# Nanobody design against a Halostella sirohydrochlorin chelatase

The target was sirohydrochlorin chelatase from Halostella, possibly a single domain of it.

Target sequence: MDTATFETDPVRELRGQFTDITTERVYAIPVITAHTSTTMERLPTALSYISGDVRYCEPVGRSPAVTEIIVRRTSGLVSADEESSMILVSSGCSSKPYHRQAAEYHAARIRDQSSYTDVVTCHLVQDPAIECVRYEVSNGRVVAVPLFFTRNENTSKLSRKLGFERGNVDWIDPFSSHPHITDAIRAEVEKQRALDDGPPSTTREDEMLQNGSVESHSVR

Starting nanobody, numbered sequentially along the chain: QVQLQESGGGLVQSGGSLRLSCAASRNISIFNAMGWYRQAPGNQRELVASITSSGYTIYVDSVKGRFTISRDIAENTVYLQMNSLNPEDTAVYYCKGTIFRNYRLTNYWGKGTQVTVSS

Here is the predicted structure of the unmutated complex.
């Protein structure tokens, strides 16, 4: 599993790395919580430099494996029960629904798969707004979950914007610090391999990728 | 179904020029990128030049300044103008179009056109 990183424009920045890939089948997995215009438009263009067959996988941050990480980590901070409230905090996007949808998918899964029943979502740049969410929780024990992979300027402001008194909310870390994030990446690859078994794909190509080809590449 | 057909290849003297054409059976605006690849005997297929849906172009270093990729949306055609050709440019040239839709990246390839540069 190889990684590729870009700062502004993957079309310029990833040309050299991607033109060197000789593997017949490549799974490209964006290590993000939700798509942006860059990952929907520019990154697929950069992936076209790869001469082999490329499968552009779903963002890692929407994976059920990430939902499991959230529940595991929050249960270490507060009791996973009706007496605890969970707040999922995303950046949001004023013009696109992807960040809101990802947060809502996690919230629904958590309510369905765990004992947390009071799970709410909020965003930096769209409704429900982070500044207002403290009025939506019903319990005194509160855990907050940043739907972010890395710490940045936005993550440094989350606690202040959330507006709880000091010590009245517990936070888990962004996802890149969790040792099981690689398992979420592998799960997404295995999902895409299963989907490739449909028509008209040949089984020999899939077997080659399983048996000795470069298995996956992460892009950001 | 999308089909791509290359033309314009042939034999040319070193220092000469050729213009390759890639005609698409569909409106080329559907592609996230279109590009030219080449493969010499015994070698792997390599990128030569690419043009995006917004018109942004890139070139590999070995052809920069000598080759120009362009498109004519009305004619559904992508071109490769090849100037100052040398024998190392001898290869089969392939047109490729890439579509990203519904989280799936799909590549379409032409059949190729031979370019031979004699010394």
């Amino acid at each position: 599993m190889d990684t590729a990183t870009f700062e502004t424009d993957p079309v310029r920045e990833l040309r050299g790395q991607f033109t060197d890939i000789t593997t017949e089948r490549v799974y490209a997995i964006p290590v993000i919580t939700a798509h942006t215009s860059t990952t929907m438009e520019r990154l697929p263009t950069a992936l076209s430099y790869i001469s082999g067959d490329v499968r552009y996988c779903e963002p890692v941050g929407r994976s059920p494996a990430v939902t499991e990480i959230i529940v595991r980590r929050t249960s270490g901070l507060v009791s996973a029960d009706e007496e605890s409230s969970m707040i999922l905090v995303s950046s949001g996007c004023s013009s696109k629904p992807y960040h809101r949808q990802a947060a809502e998918y996690h919230a629904a899964r958590i309510r369905d798969q765990s004992s947390y029943t009071d799970v709410v979502t909020c965003h930096l740049v769209q409704d429900p707004a982070i500044e207002c969410v403290r009025y939506e929780v019903s319990n005194g024990r509160v855990v907050a979950v940043p739907l972010f992979f890395t710490r940045n300027e936005n993550t440094s402001k989350l606690s202040r914007k959330l507006g709880f008194e000091r010590g009245n909310v517990d936070w888990i870390d962004p996802f890149s610090s969790h040792p099981h994030i690689t398992d979420a990446i592998r799960a997404e690859v295995e999902k895409q391999r299963a989907l490739d078994d449909g028509p008209p794909s040949t089984t020999r190509e899939d077997e080659m990728l399983q048996n000795g080809s470069v298995e996956s590449h992460s892009v950001r | 179904q999308v089909q791509l057909q290359e033309s314009g290849g042939g034999l040319v003297q070193s220092g000469g020029s050729l213009r390759l054409s890639c005609a698409a059976s569909r409106n080329i605006s559907i592609f996230n990128a279109m590009g030219w690849y080449r493969q010499a005997p015994g070698n792997q297929r390599e990128l030569v030049a690419s043009i995006t849906s917004s018109g942004y172009t890139i070139y590999v270093d070995s052809v920069k300044g000598r080759f120009t990729i362009s498109r004519d949306i009305a004619e559904n055609t992508v071109y490769l103008q090849m100037n100052s050709l040398n024998p190392e440019d001898t290869a089969v040239y392939y047109c490729k179009g890439t579509i990203f839709r519904n989280y799936r990246l799909t590549n379409y390839w032409g059949k190729g056109t031979q370019v031979t540069v004699s010394s």

Every structure here was computed, and every binding outcome is a prediction from a modelled interface, not a measurement.

## 1. R101S and L105I

We began in the binder's CDR3 with R101S and L105I. Arg101 had no steady contact, while Leu105 lay against the target's Pro44, Leu47 and Val54.

The pair was predicted to bind worse, so the starting design remained the running best. The variant could not be placed reliably, leaving no contacts to explain the loss.

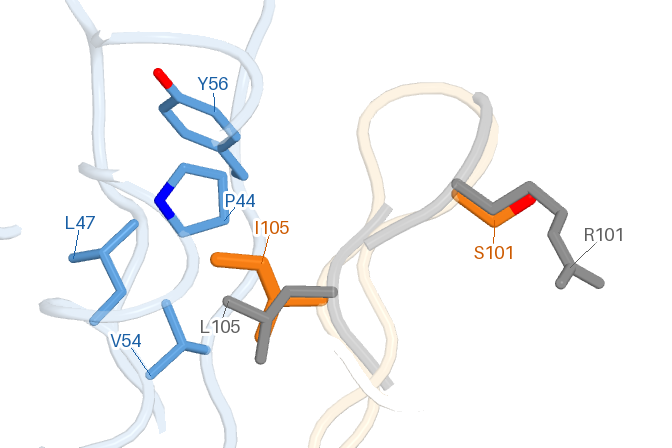
L105I and R101S near target Pro44, Leu47, Val54 and Tyr56, with old side chains gray, new ones orange and target residues blue. Dashes in these pictures mark polar contacts in a single prediction; the text goes by what most predictions agree on, which may be fewer bonds.

## 2. T52I and S54A

Next came T52I and S54A in CDR2. The binder's Thr52 rested on target Thr45, and its Ser54 grazed target Arg42.

These replacements were expected to hurt and were dropped. No dependable pose emerged. Both removed a hydroxyl beside polar target residues, which may have been the cost.

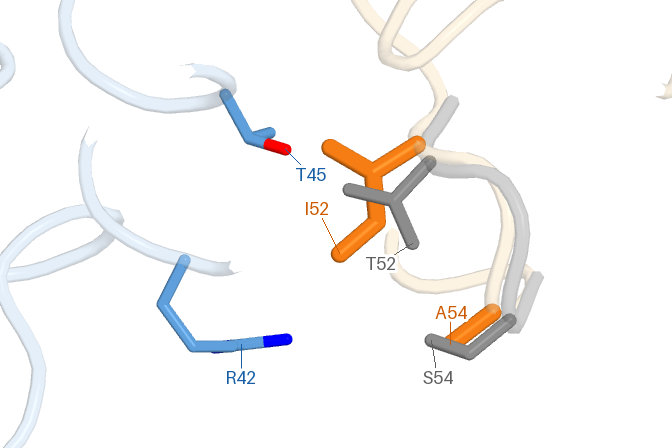
T52I and S54A beside target Arg42 and Thr45.

## 3. Y59W and F100I

This step combined Y59W with F100I. The binder's Tyr59 just reached target Arg15, whereas Phe100 sat against the target's Met40, Pro44 and Tyr56.

The combination was predicted to be deleterious and was discarded. Its placement was uncertain, but isoleucine might cover that hydrophobic patch less well than a flat ring.

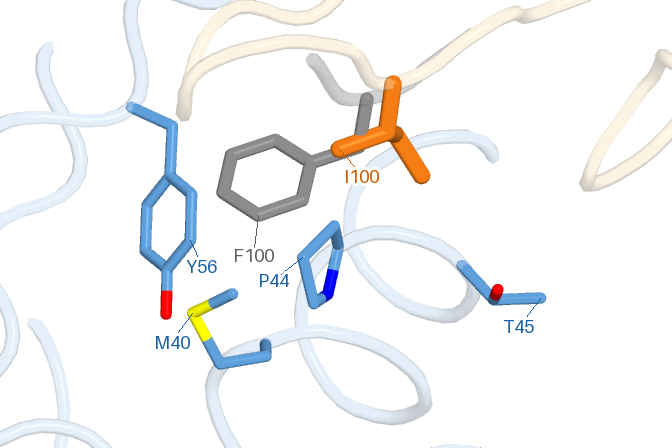
F100I with target Met40, Pro44, Thr45 and Tyr56.

## 4. T52H and Y56W

T52H and Y56W put larger side chains into CDR2. Thr52 had contacted target Thr45, and the binder's own Tyr56 had leaned on target Val11 and Arg12.

Predicted binding was worse, and neither replacement stayed. Crowding is one possibility, though there was no trustworthy complex to check.

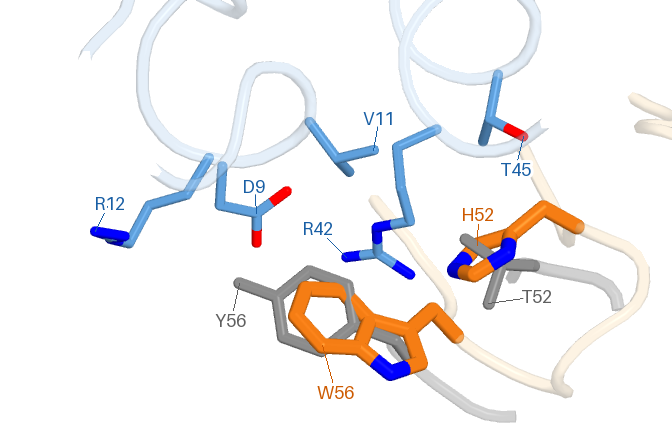
T52H and Y56W among target Asp9, Val11, Arg12, Arg42 and Thr45.

## 5. Y59V and F100Y

Y59V shrank the binder residue that brushed target Arg15. F100Y added a hydroxyl to the ring lying on the target's Met40, Pro44 and Tyr56.

This variant, too, was predicted to bind worse and was set aside. Its pose was unresolved. The patch may prefer a wholly nonpolar ring, but Val59 could equally have been responsible.

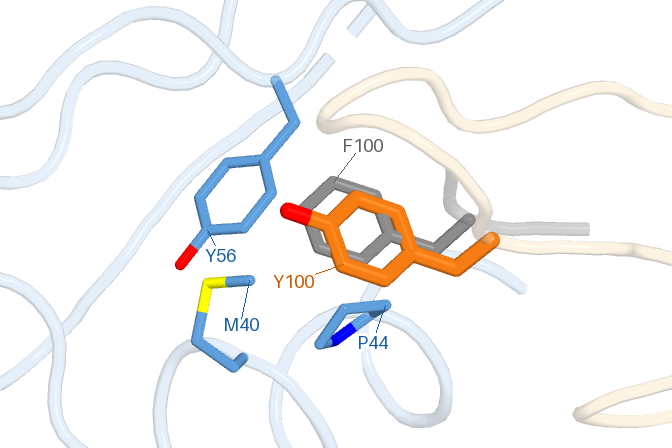
F100Y against target Met40, Pro44 and Tyr56.

## 6. N32Q and L105M

Here we had N32Q in CDR1 and L105M in CDR3. The binder's Asn32 skimmed target Glu41 and Thr45, and Leu105 covered target Pro44, Leu47 and Val54.

The step was expected to hurt, so the running best stood. No convincing pose was found. Perhaps longer, more flexible side chains fitted less snugly.

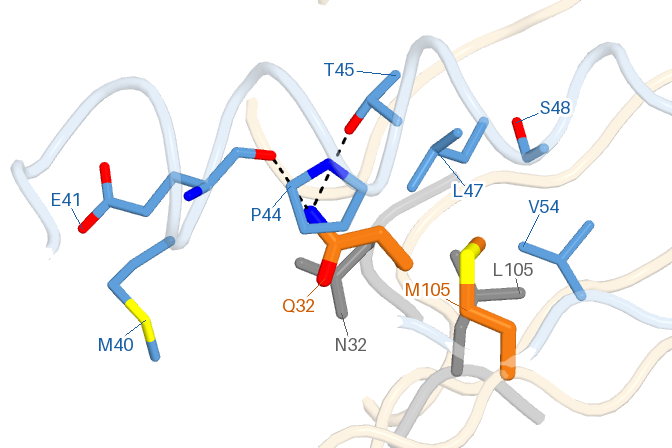
L105M and N32Q with target Met40, Glu41, Pro44, Thr45, Leu47, Ser48 and Val54.

## 7. A33Q and R104D

A33Q enlarged a binder residue that lightly touched target Thr45 and Ser48. R104D reversed the charge of an arginine lying against the target's Arg55, positive beside positive.

The prediction was for worse binding, and both were dropped. The modelled placement was unreliable. Removing a repulsion sounds attractive, but Arg104's packing may have been useful, or Gln33 may have fitted poorly.

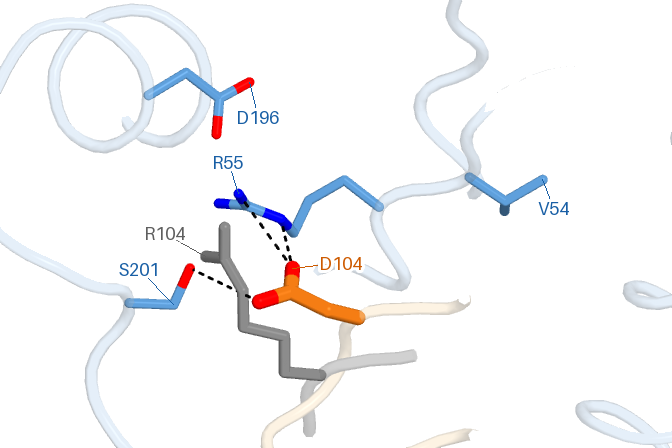
R104D near target Val54, Arg55, Asp196 and Ser201.

## 8. T52V and K96R

T52V removed the hydroxyl from the binder residue on target Thr45. K96R replaced a CDR3 lysine that hydrogen-bonded to the backbone of target Ser48 and Ile50.

Though conservative, the pair was predicted to be deleterious and was not kept. No clear binding arrangement appeared. Arginine's broad tip may not have suited the site that held lysine's compact amine.

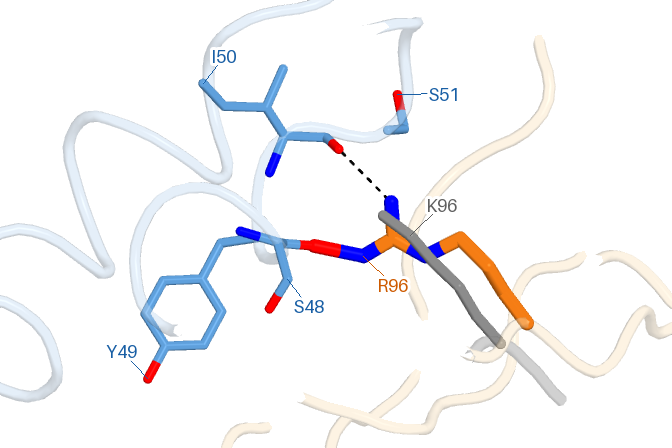
K96R beside target Ser48, Tyr49, Ile50 and Ser51.

## 9. I58E and Y59F

I58E and Y59F changed neighbours in CDR2. The binder's Ile58 packed against target Arg15 and Tyr49, while Tyr59 only brushed Arg15.

This step was predicted to be neutral, leaving the starting design in place. Glu58 kept the packing and added a salt bridge to Arg15, and Phe59 remained peripheral. The bridge may only have repaid the cost of taking a charge out of water.

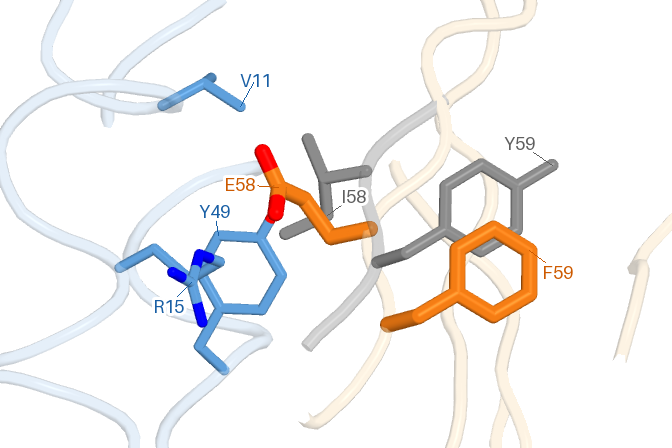
I58E and Y59F with target Val11, Arg15 and Tyr49.

## 10. Y56R and N107D

Y56R put a positive charge where the binder's tyrosine met target Val11 and Arg12. N107D put a negative one where its asparagine hydrogen-bonded to the backbone of target Gly52.

Both were discarded, as the variant was predicted to bind worse. It lacked a credible pose. Arg56 might have been repelled by target Arg12 and Arg42, and aspartate cannot donate a hydrogen bond as asparagine can.

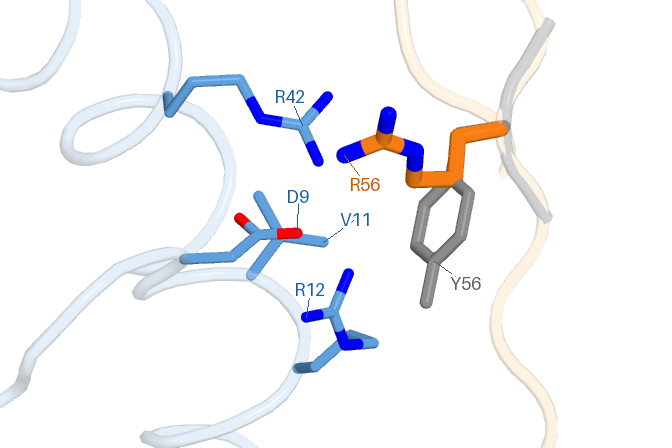
Y56R laid onto the earlier design's pose, near target Asp9, Val11, Arg12 and Arg42.

## 11. S54D and I58D

S54D and I58D placed aspartates in CDR2. The binder's Ser54 had grazed target Arg42, and Ile58 had rested on target Arg15 and Tyr49.

This design was predicted to bind better and became the running best. Asp54 formed a salt bridge with Arg42. Asp58 formed one with Arg15, still packing there but losing Tyr49. Charge complementarity was the likely reason, though neither aspartate was tested alone.

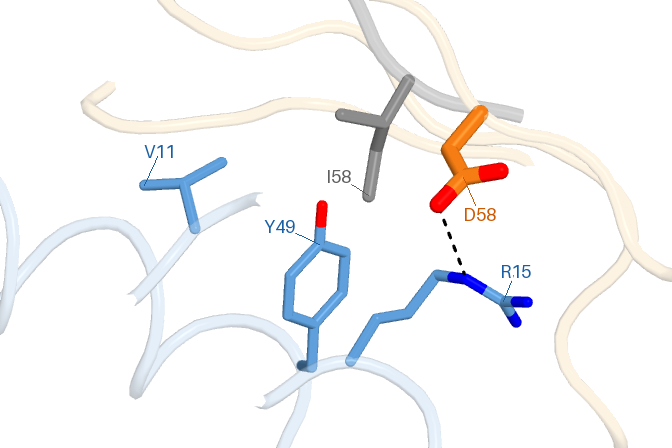
I58D with target Val11, Arg15 and Tyr49.

## 12. S53G, L105I and N107S

On that background came S53G, L105I and N107S. The binder's Ser53 had no lasting contact. Leu105 touched target Leu47 and Val54, sharing a backbone hydrogen bond with the latter, and Asn107 bonded to the backbone of target Ser51 and Gly52.

Together they were expected to help, and all were carried forward. Gly53 stayed out of contact. Ile105 retained leucine's interactions and also reached target Pro44, Ser107 made a backbone hydrogen bond to target Asp53, and binder Asn32 gained a bond to Pro44's backbone.

Isoleucine favors extended backbones, which may have suited pairing with the target's strand. But L105I was also in step 1, so its predicted effect may depend on the accompanying changes.

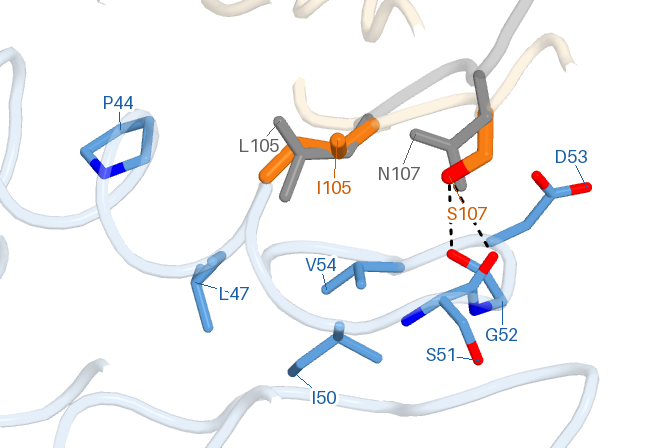
L105I and N107S along target Pro44, Leu47 and Ile50 through Val54.

## 13. Y56F and S107W

Y56F removed the hydroxyl from the binder ring on target Val11 and Arg12. S107W enlarged the serine that made a backbone hydrogen bond to target Asp53.

The variant was predicted to bind far worse and was dropped. It could not be positioned with confidence. Tryptophan may have been too bulky beside the target's loop, although Phe56 could have contributed.

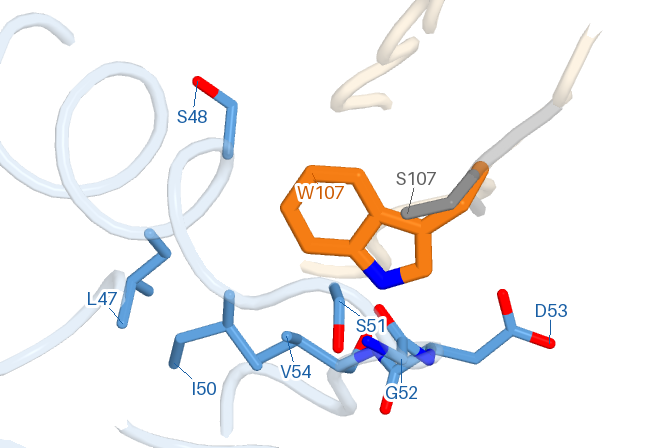
S107W laid onto the earlier design's pose, near target Leu47, Ser48 and Ile50 through Val54.

## 14. S50A and F100S

S50A changed a binder serine that hydrogen-bonded to target Tyr49. F100S removed the ring then resting on the target's Pro44 and Tyr56.

The pair was expected to hurt badly, and the running best was unchanged. Ala50 made only glancing contact with Tyr49, as did Ser100 with Pro44. Losing both a hydrogen bond and hydrophobic cover probably explained the drop.

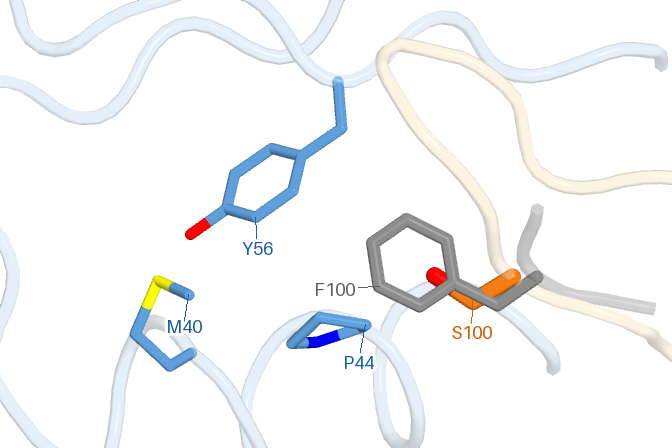
F100S with target Met40, Pro44 and Tyr56.

## 15. A33L and Y56E

A33L enlarged a CDR1 alanine that just reached target Ser48. Y56E exchanged the binder's ring on target Val11 and Arg12 for an acid.

These replacements were predicted to be beneficial, and both were kept. Leu33 packed against target Thr45, Ser48 and Tyr49. Glu56 gave up the ring's contacts and formed a salt bridge with target Arg42, despite lying near the like-charged Asp9. The binder's Asn32 and Thr98 gained hydrogen bonds to Ser48, and Ser50 settled against Tyr49. Fuller packing and charge pairing may both have contributed.

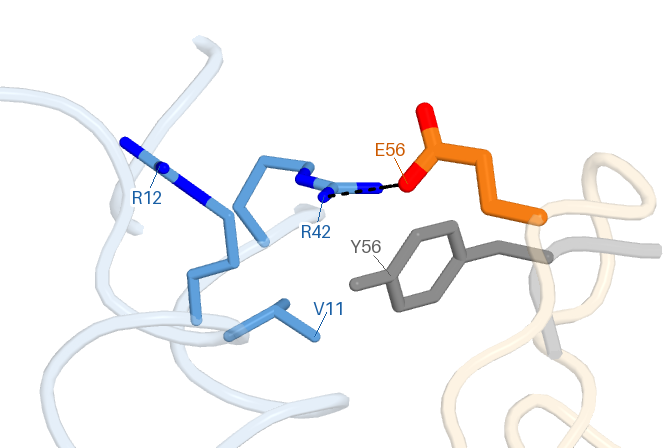
Y56E near target Val11, Arg12 and Arg42.

## What this target wants from a binder

The best design overall came from step 15 and carried A33L, S53G, S54D, Y56E, I58D, L105I and N107S. It was predicted to bind far better than the start, with moderate confidence in its modelled interface.

Final sequence: QVQLQESGGGLVQSGGSLRLSCAASRNISIFNLMGWYRQAPGNQRELVASITGDGETDYVDSVKGRFTISRDIAENTVYLQMNSLNPEDTAVYYCKGTIFRNYRITSYWGKGTQVTVSS

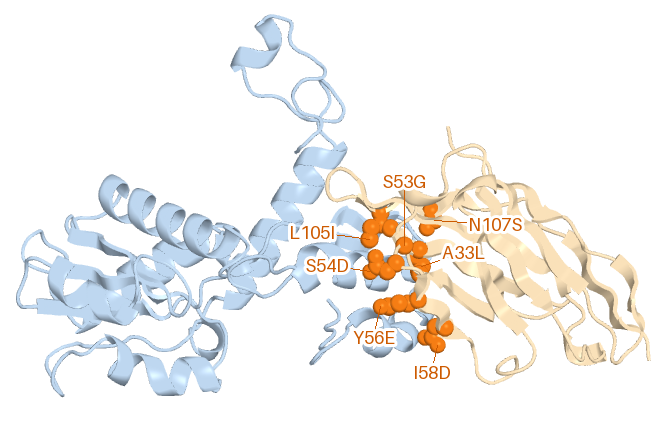
The final complex, with the target pale blue, the binder pale orange and side chains that differ from the start as orange spheres.

The predictions favored acidic CDR2 residues facing the target's arginines: Asp58 for Arg15 and Glu56 for Arg42. Asp54 no longer made a clear contact in the final model.

Around the target helix bearing Pro44 to Tyr49, they favored hydrophobic binder residues, namely Leu33, framework Leu47, Phe100 and Ile105. Beside these, the binder's Asn32, Ser50, Lys96 and Thr98 supplied hydrogen bonds, and Thr52 rested on target Thr45.

They also favored CDR3 running along the target's strand, with Tyr103 and Ile105 bonded backbone to backbone with target Tyr56 and Val54. Between them, binder Arg104 formed a salt bridge with target Asp196 despite lying against target Arg55.

The predictions argued against replacing the binder's Phe100 or Thr52, losing the hydroxyl at 50, and placing a positive charge at 56 or a bulky ring at 107. Since replacements always came in groups, each of these preferences remains an inference.